A histidine on an exposed stretch of backbone was the landmark of this site, offering a binder both a ring to lie against and a main chain to pair with. It belonged to the target, a methyltransferase domain-containing protein from Actinomycetota. Every structure and binding outcome described here was computed, and none was measured.

Target sequence: MQSPHAHHSPNDNVQHDHHDHGPREFDEAFWDARYGEKKRIWSGRPNPQLVTEAHGLPSGTALDVGCGEGADALWLAERGWHVTGVDISAVALARAAEHEQQQRENRGTAIPPVRWEHQDLTVWEPPTGTFDLVTAQYMHLPTAQREPLFRNLARAVVPGGTLLIVGHHPSDMQSGASRPDLPDLYFTAEDIVGLLDDGWEHRTIESRPREASGPDGATLAVADAVYRGRRRG

Starting minibinder, 77 residues: MTEEARRALYAEVLREARRRAREIAASDDRDLEGVFPFEDNGELMIGEVFRPPSGTIALQIFPANDPRNAYEIFFNL

A model of the two together, with the target as the first chain:
């Protein structure tokens, strides 16, 4: 029953329609019924690209940008990271804190607590030179907001620390997967390289193929843009 | 679905989102938001228009079955 209480939560669902501009009152009642029945189950699993790129890093301080309901942040915390998780959705962060509390009840209190912060990522400036790892997973913003944000994220990494940025690759718009045809929201790993100066050692620059499920269960070929770099020095 | 049809769909999605953004901007209800469904190639998608802490009205788009893949757009009103 999360949706009715989450007025600017990014996730929380819909159907019937089926016409472009049906009356809001009808659509809301319809969506409430379908949304409540199709409520997604929080898996607690981190994004696979985070696991692949970060599992070998020595723990320290981490900034998880766009942390949502906390799966990535909690995975990092369980591995000894001191995590700050930031998100634009207060409802997502409240759920993240509930998930954290459940984790502590199940595993005890040895895991470092996560600092959950409610921030508008288009105006927020993280502290410079502060984190051993800064990661943004599937943050799809227009170029005008994305580039300043990602430059600020790079500046938040300590010397010797890691920047890890992952998104859906622009080629996905032709894959058949449900990727918005809004090209300005997509970036490549090479785009990230272009935002950084020569103070960075680029460790991963990839269009990384994977499979996704299509609308009728078909397997679709999609790709992630995966960038990992280490700040020199 | 053809590339032309998908482009037309997202033009309509943005038009609907902008209409709702103007309603939110004009309202005294700071918690007002607009939520609307649409289909992209048979996949159910959600558009949600709301006012974030900064006050700049935003649209989030996400698949109904995978909200971790949200896309955000901001409106100058």
């Amino acid at each position: 029953m999360q949706s009715p209480h989450a007025h600017h939560s990014p996730n929380d669902n819909v159907q019937h329609d089926h016409h472009d501009h049906g009356p809001r009152e009808f659509d809301e009642a319809f969506w409430d019924a379908r949304y409540g029945e199709k409520k997604r189950i929080w898996s607690g699993r981190p994004n696979p690209q985070l696991v692949t790129e970060a599992h070998g890093l020595p723990s320290g301080t981490a900034l998880d940008v766009g942390c949502g309901e906390g799966a990535d942040a909690l995975w990092l915390a369980e591995r000894g990271w001191h995590v700050t998780g930031v998100d634009i959705s207060a409802v997502a962060l409240a759920r993240a804190a509930e998930h954290e509390q459940q984790q502590r009840e199940n595993r005890g209190t040895a895991i470092p607590p996560v600092r959950w912060e409610h921030q508008d990522l288009t105006v927020w400036e993280p502290p410079t030179g502060t984190f051993d790892l800064v990661t943004a997973q599937y943050m799809h913003l227009p170029t005008a907001q994305r580039e300043p944000l990602f430059r600020n994220l790079a500046r938040a990494v300590v010397p010797g620390g890691t920047l890890l940025i992952v998104g859906h690759h622009p080629s996905d718009m032709q894959s058949g997967a449900s990727r918005p045809d809004l090209p300005d929201l997509y970036f490549t790993a090479e785009d990230i390289v272009g935002l950084l100066d020569d103070g960075w050692e680029h460790r991963t620059i990839e269009s990384r193929p994977r499979e996704a499920s299509g609308p009728d269960g078909a397997t679709l070929a999609v790709a992630d843009a995966v960038y990992r770099g280490r700040r020199r020095g | 679905m053809t590339e032309e049809a998908r482009r037309a769909l997202y033009a309509e999605v943005l038009r609907e989102a902008r209409r709702r953004a103007r309603e939110i901007a004009a309202s005294d209800d700071r918690d007002l938001e607009g939520v609307f469904p649409f289909e992209d190639n048979g996949e159910l998608m959600i558009g949600e228009v709301f006012r974030p802490p900064s006050g700049t009205i935003a649209l989030q788009i996400f698949p109904a079955n995978d909200p971790r893949n949200a896309y955000e757009i901001f409106f100058n009103l």

At the start, the binder's fourth strand paired its Glu72 backbone with that histidine, His140, while binder Tyr71 and Phe74 rested on largely nonpolar patches to either side. The first helix covered target Pro180 to Leu182, and the turn at binder Pro53 and Ser54 met target His118 and Asp120.

## Mutant 1: Glu33Gln + Asp40Tyr

With Glu33Gln + Asp40Tyr in place, the target was predicted to be engaged worse than by the starting design. Binder Glu33 had grazed target His7 and His8, and binder Asp40 had grazed Ser178 and Arg179. The swaps removed negative charge and added a bulky ring, but without a reliable pose the cause stayed unclear. Neither was kept.

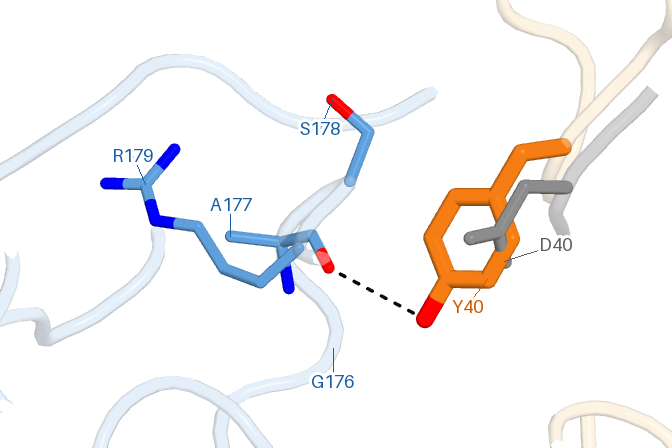
Asp40Tyr near target Ser178 and Arg179, with the old side chain gray, the new one orange and target residues blue. Each close-up shows one of several predicted models, with close polar atoms joined by dashes; the description keeps to bonds found in a majority of the models.

## Mutant 2: Leu44Asn + Ala70Phe

Incorporating Leu44Asn + Ala70Phe sharply reduced predicted affinity. Binder Leu44 had no lasting target contact, and Ala70 only brushed target Tyr138 and His140. The mutant could not be placed confidently and was dropped. Phenylalanine may have crowded the pairing strand, or asparagine may have weakened the binder's own sheet.

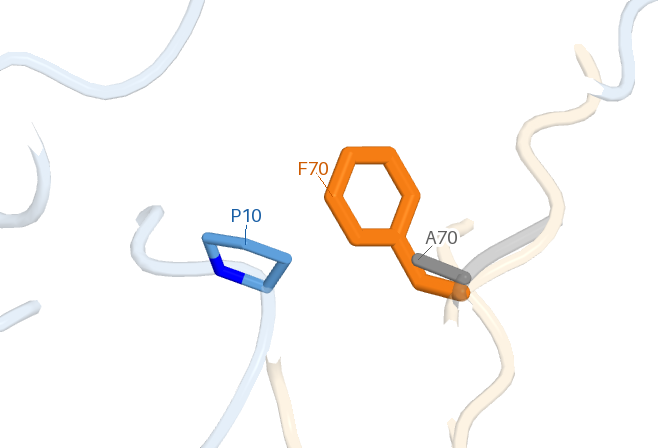
Ala70Phe, overlaid on the earlier pose, with target Pro10.

## Mutant 3: Glu39Val + Thr56Arg

Following Glu39Val + Thr56Arg, the binder was predicted to bind more strongly, and it became the running best. Unlike threonine, the long Arg56 reached target Thr122 with a hydrogen bond. Position 39 stayed off the interface, although valine generally suits a strand. As the binder resettled, its Asp40 backbone bonded to target Ser178 and its Met45 left that serine. Either swap could have supplied the gain.

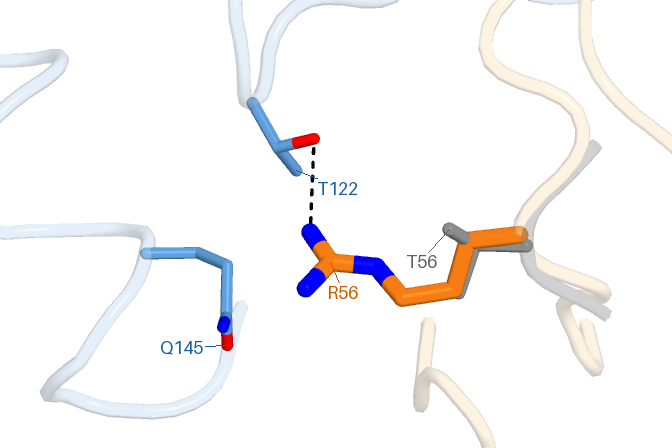
Thr56Arg with target Thr122 and Gln145.

## Mutant 4: Asn65Asp + Asn69Asp

The Asn65Asp + Asn69Asp mutant bound far worse in the prediction and was set aside. Binder Asn69 had leaned on target His168 and hydrogen-bonded to it, while Asn65 had no regular partner. No dependable pose emerged. Two new negative charges in one short loop may have been unfavorable together, but neither could be blamed alone.

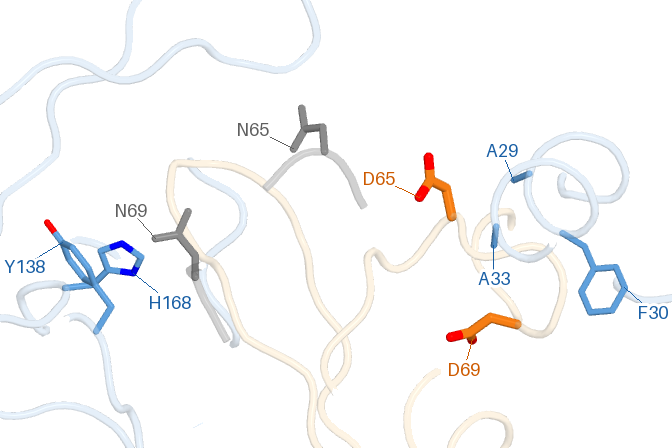
Asn65Asp + Asn69Asp, overlaid on the earlier pose, with target Phe30, Tyr138 and His168.

## Mutant 5: Arg6Lys + Glu72Leu

The computed verdict on Arg6Lys + Glu72Leu was greatly reduced binding, and both were dropped. Binder Arg6 had rested against target Asp181, and binder Glu72 had paired with His140 and touched Leu141. Leucine could in principle make the same backbone bonds, so the old contacts did not explain why the mutant lacked a convincing pose.

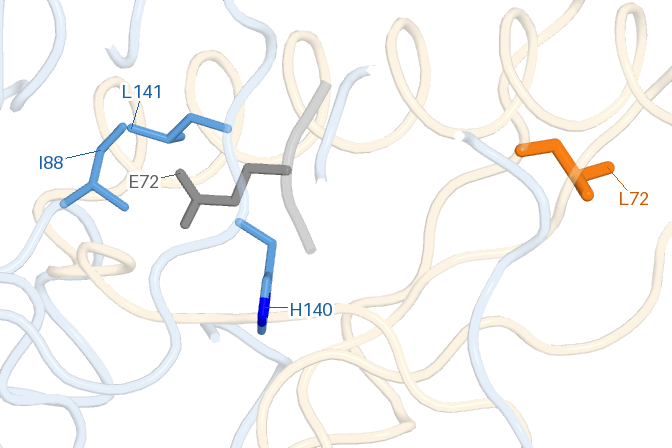
Glu72Leu, overlaid on the earlier pose, with target Ile88, His140 and Leu141.

## Mutant 6: Ala58Leu + Ala70Ser

Next came Ala58Leu + Ala70Ser. Relative to the running best, predicted affinity was neither clearly raised nor lowered. Binder Leu58 reached target Ile88, which alanine had not. Ser70 kept alanine's backbone bond to target His140 and added main-chain pairing with Tyr138 and His140. Extra contacts thus did not guarantee a better design, and the pair was not adopted.

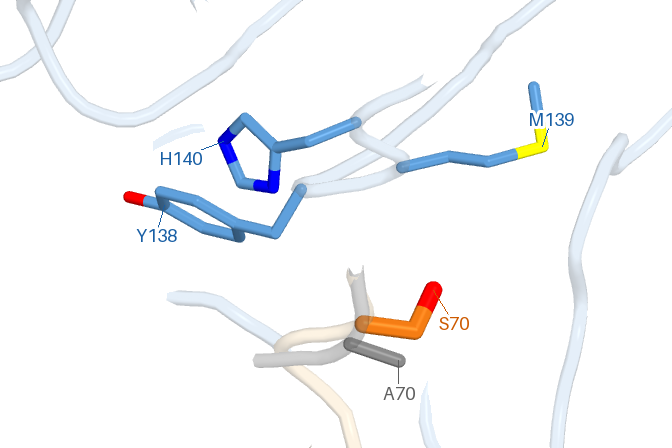
Ala70Ser with target Tyr138, Met139 and His140.

## Mutant 7: Glu33His + Ala70Ser

With Glu33His + Ala70Ser in place, the modelled binder engaged the target better, making this the running best. Binder His33 laid its ring against target Phe26, where glutamate had held no contact. Ser70 again extended the backbone pairing, and binder Asn69 met target Tyr138. Comparison with mutant 6 suggested that serine's companion swap mattered, though neither swap was tested alone.

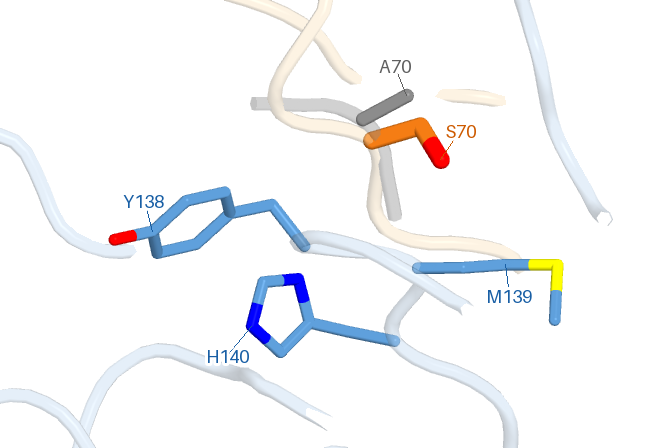
Ala70Ser beside target Tyr138 through His140.

## Mutant 8: Phe36Asp + Glu43Lys

Incorporating Phe36Asp + Glu43Lys cut expected affinity severely, and the pair was discarded. Binder Phe36 had lain against target Val14, and binder Glu43 against Ser178. The new pose was too uncertain to read. Replacing an aromatic strand residue with aspartate may have cost nonpolar packing, and the charge reversal at 43 may also have hurt.

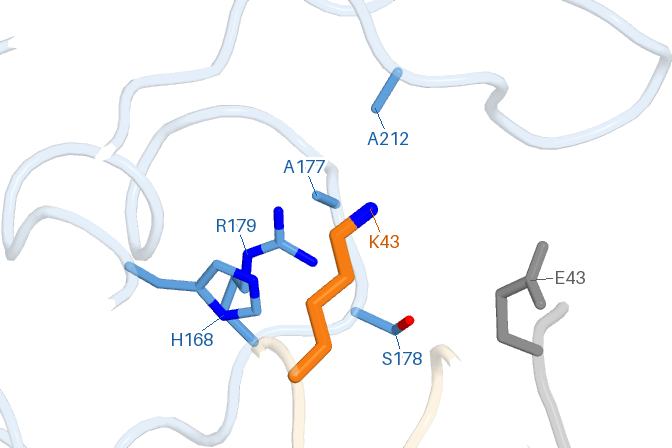
Glu43Lys, overlaid on the earlier pose, with target Ala177, Ser178 and Arg179.

## Mutant 9: Val35Thr + Glu48His

Following Val35Thr + Glu48His, the binder was predicted to bind about as strongly as before, so the running best stood. Binder Thr35, branched like valine, preserved the contact with target Phe30. Binder Glu48 had only skimmed target Arg34, so probably little was lost when histidine found no partner.

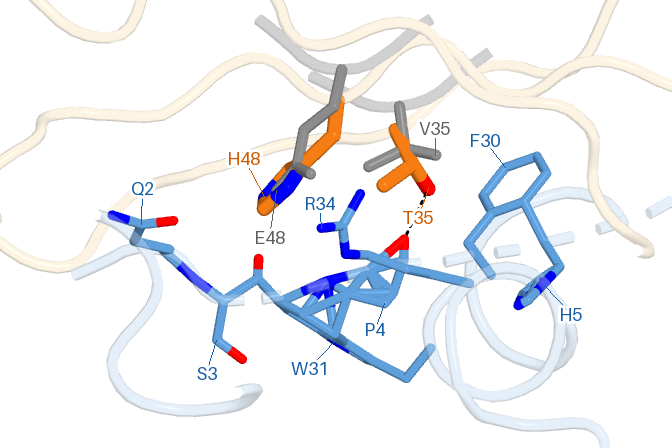
Val35Thr + Glu48His with target Phe30, Trp31 and Arg34.

## Mutant 10: Pro52Ala + Asn69Asp

The Pro52Ala + Asn69Asp mutant bound better in the prediction and became the running best. Binder Ala52 kept proline's contacts with target Ile88 and Asp120. Asp69 retained the hydrogen bond to target His168 but left Tyr138, and binder Tyr71 lost its own bond to His168. A carboxylate may suit that histidine, or alanine may have relaxed the turn. Evidently Asp69 was tolerable here, without the Asp65 of mutant 4.

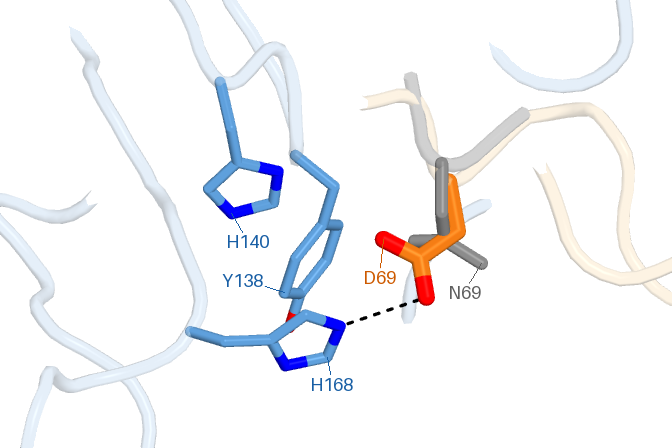
Asn69Asp with target Tyr138, His140 and His168.

## Mutant 11: Asp29Tyr + Pro53His

The verdict on Asp29Tyr + Pro53His was a large fall in predicted binding, and neither was kept. Binder Pro53 had fitted against target His118, Gln119 and Asp120, whereas histidine met only His118. Binder position 29 lost merely a glancing contact with target His21. The likelier cause was losing proline's compact, rigid ring at the turn.

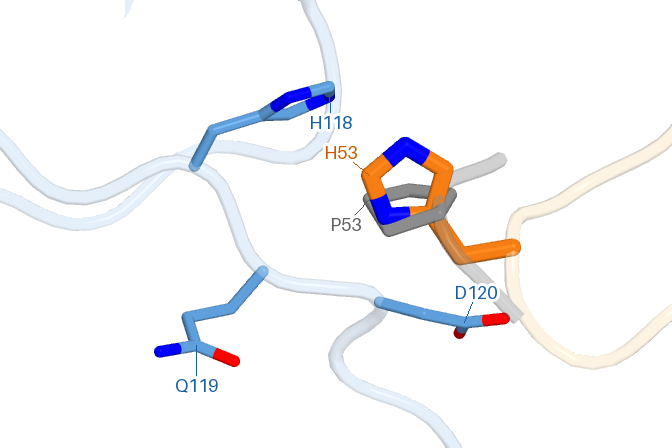
Pro53His with target His118, Gln119 and Asp120.

## Mutant 12: Ser54Tyr + Phe74Gln

Next came Ser54Tyr + Phe74Gln. Computed affinity was much lower than that of the running best, which stayed. Binder Ser54 had hydrogen-bonded to target Asp120, and binder Phe74 had nestled among Ile88, Thr122, Leu141 and Gln145. No trustworthy pose remained. Polar glutamine probably filled that patch poorly, and tyrosine may have been too large for the turn.

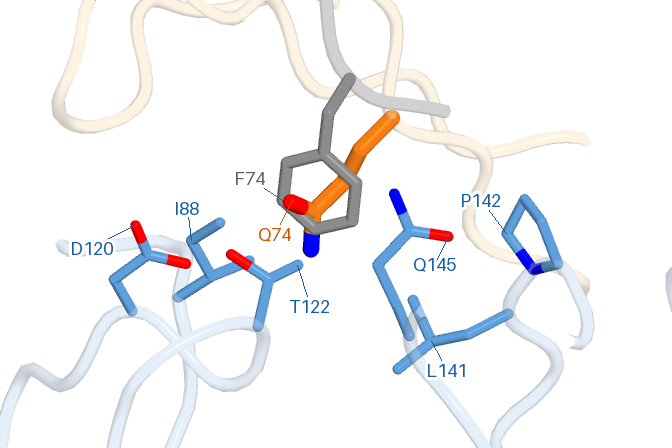
Phe74Gln with target Ile88, Thr122, Leu141 and Gln145.

## Mutant 13: Glu16Arg + Glu48Arg

With Glu16Arg + Glu48Arg in place, the target was predicted to be engaged worse, and the pair was dropped. In the running best, binder Glu48 now formed a salt bridge with target Arg34. Arginine could not supply that opposite charge and merely brushed target Ser89, a plausible reason for the loss. Binder Ile46 also left Arg34, while position 16 had no lasting contact either way.

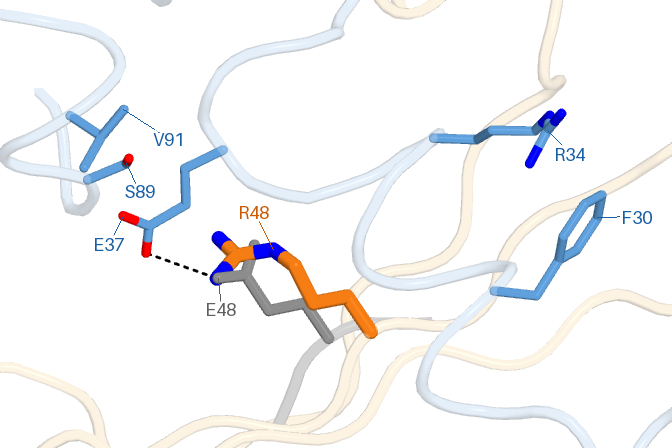
Glu48Arg with target Arg34, Glu37 and Ser89.

## Mutant 14: Arg6Lys + Asn65Asp

Incorporating Arg6Lys + Asn65Asp hardly altered predicted affinity, and neither was adopted. Binder Lys6 stayed against target Asp181 and bonded to the backbone of Ala177 and Arg179, while binder Asp65 just reached target Ile41. Binder Leu14 and Ile46 lost their contacts. Lysine's acceptability here pointed toward Glu72Leu as the trouble in mutant 5.

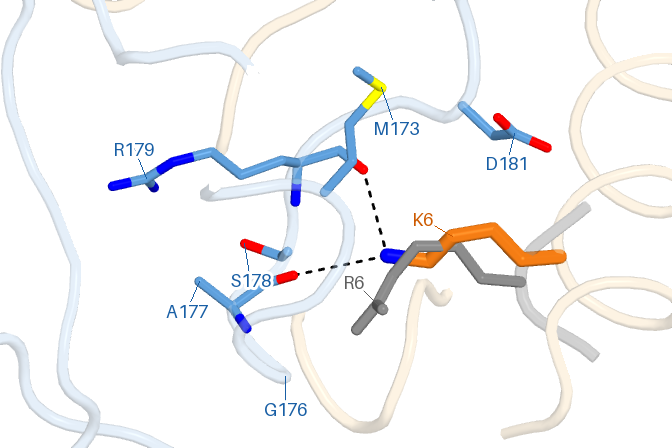
Arg6Lys with target Ala177, Arg179 and Asp181.

## Mutant 15: Ser54Val + Glu72Asp

The Ser54Val + Glu72Asp mutant bound about the same in the model, leaving the running best in place. Binder Val54 gave up the hydrogen bond to target Asp120 but lay against it and Val123. Binder Asp72 preserved the His140 pairing and Leu141 contact. The serine's bond therefore seemed replaceable, and a shorter acid seemed sufficient at 72.

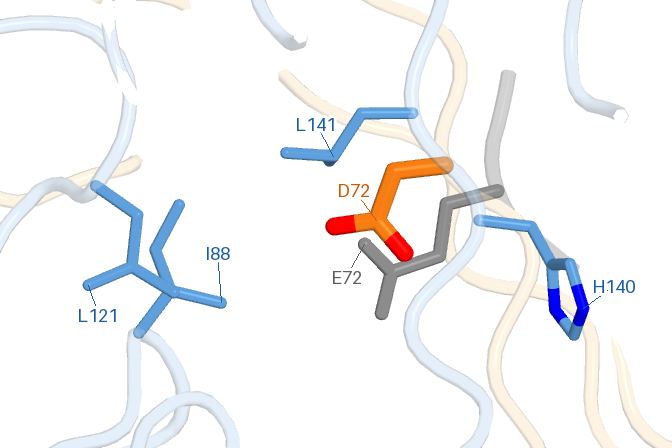
Glu72Asp with target His140 and Leu141.

## Mutant 16: Leu14Tyr + Ile46Lys

The computed verdict on Leu14Tyr + Ile46Lys was reduced binding, so both were rejected. Binder Tyr14 still touched target Leu182, and Lys46 traded isoleucine's contact with target Arg34 for a salt bridge to Glu28. In the altered pose, binder Glu12 approached the like-charged target Glu25, and binder Phe74 left Leu141 and Gln145. Those costs may have outweighed the new bridge.

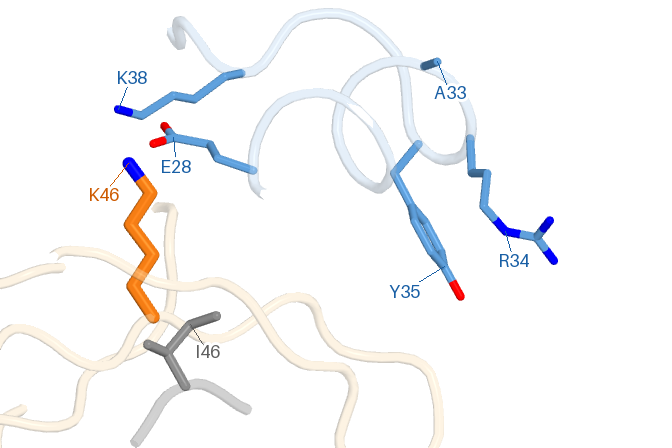
Ile46Lys with target Glu28 and Arg34.

## Mutant 17: Ile46Tyr + Tyr71Ser

Next came Ile46Tyr + Tyr71Ser. Expected affinity dropped steeply, and the running best held. Binder Tyr71 had spanned target His140, Pro180, Leu185 and Tyr186, but serine reached only Pro180. Binder Tyr46 lost isoleucine's hold on target Arg34. Emptying the aromatic site probably mattered most, although the swaps were not separated.

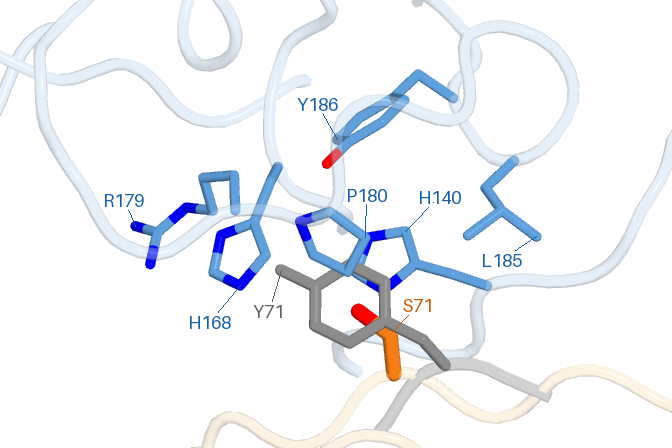
Tyr71Ser with target His140, Pro180, Leu185 and Tyr186.

## Mutant 18: Arg19Phe + Pro53Thr

Following Arg19Phe + Pro53Thr, the binder was predicted to bind far more weakly, and neither swap was kept. Binder position 19 stayed off the interface. Thr53 only skimmed target His118 to Asp120, where proline had sat snugly, and binder Phe74 slipped from target Leu141. Together with mutant 11, this suggested that the turn depended on proline.

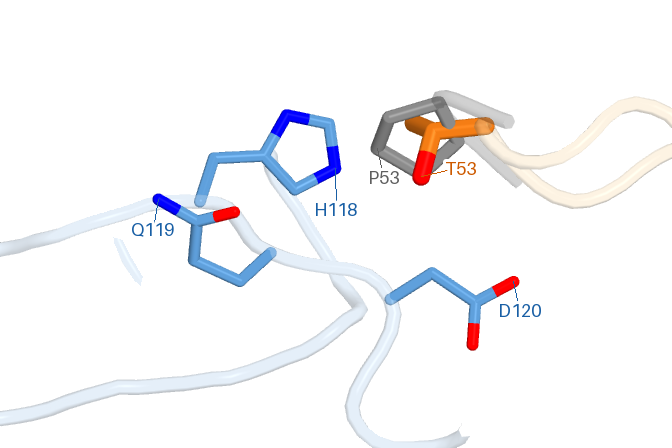
Pro53Thr with target His118, Gln119 and Asp120.

## The overall best design

Mutant 10 was the overall best, with far better predicted binding than the start. It carried Glu33His + Glu39Val + Pro52Ala + Thr56Arg + Asn69Asp + Ala70Ser, and its interface was modelled with confidence.

Final sequence: MTEEARRALYAEVLREARRRAREIAASDDRDLHGVFPFVDNGELMIGEVFRAPSGRIALQIFPANDPRDSYEIFFNL

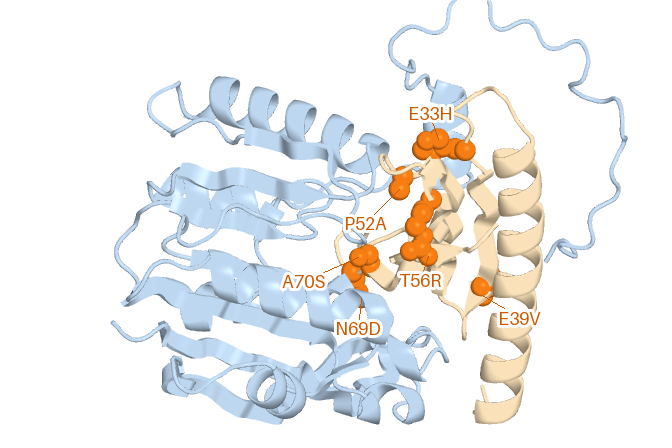
The final complex, with the target pale blue, the binder pale orange and side chains that differ from the start as orange spheres.

## What the target wanted

The predictions favored a binder strand paired with the backbone of target Tyr138 and His140. Along the binder, that meant a hydrogen-bonding residue at 69 facing target His168, a small residue at 70, an acid at 72, and aromatic rings at 71 and 74 to cover the patches around target Leu185 and Leu141.

Around this core, they favored binder Pro53 with modest-sized neighbours against target His118 to Asp120, binder Ile46 and Glu48 at target Arg34, and a first helix presenting basic side chains to target Asp181 and nonpolar surface to Leu182. Binder His33 and Arg56 arrived with gains, but their early contacts did not persist in the final interface.

Because swaps came in pairs, the warnings remained inferences. The predictions disfavored replacing binder Pro53, exchanging the rings at 36, 71 or 74 for smaller polar groups, adding bulky rings at 54 or 70, putting leucine at 72, and placing positive charge at 46 or 48, opposite target Arg34.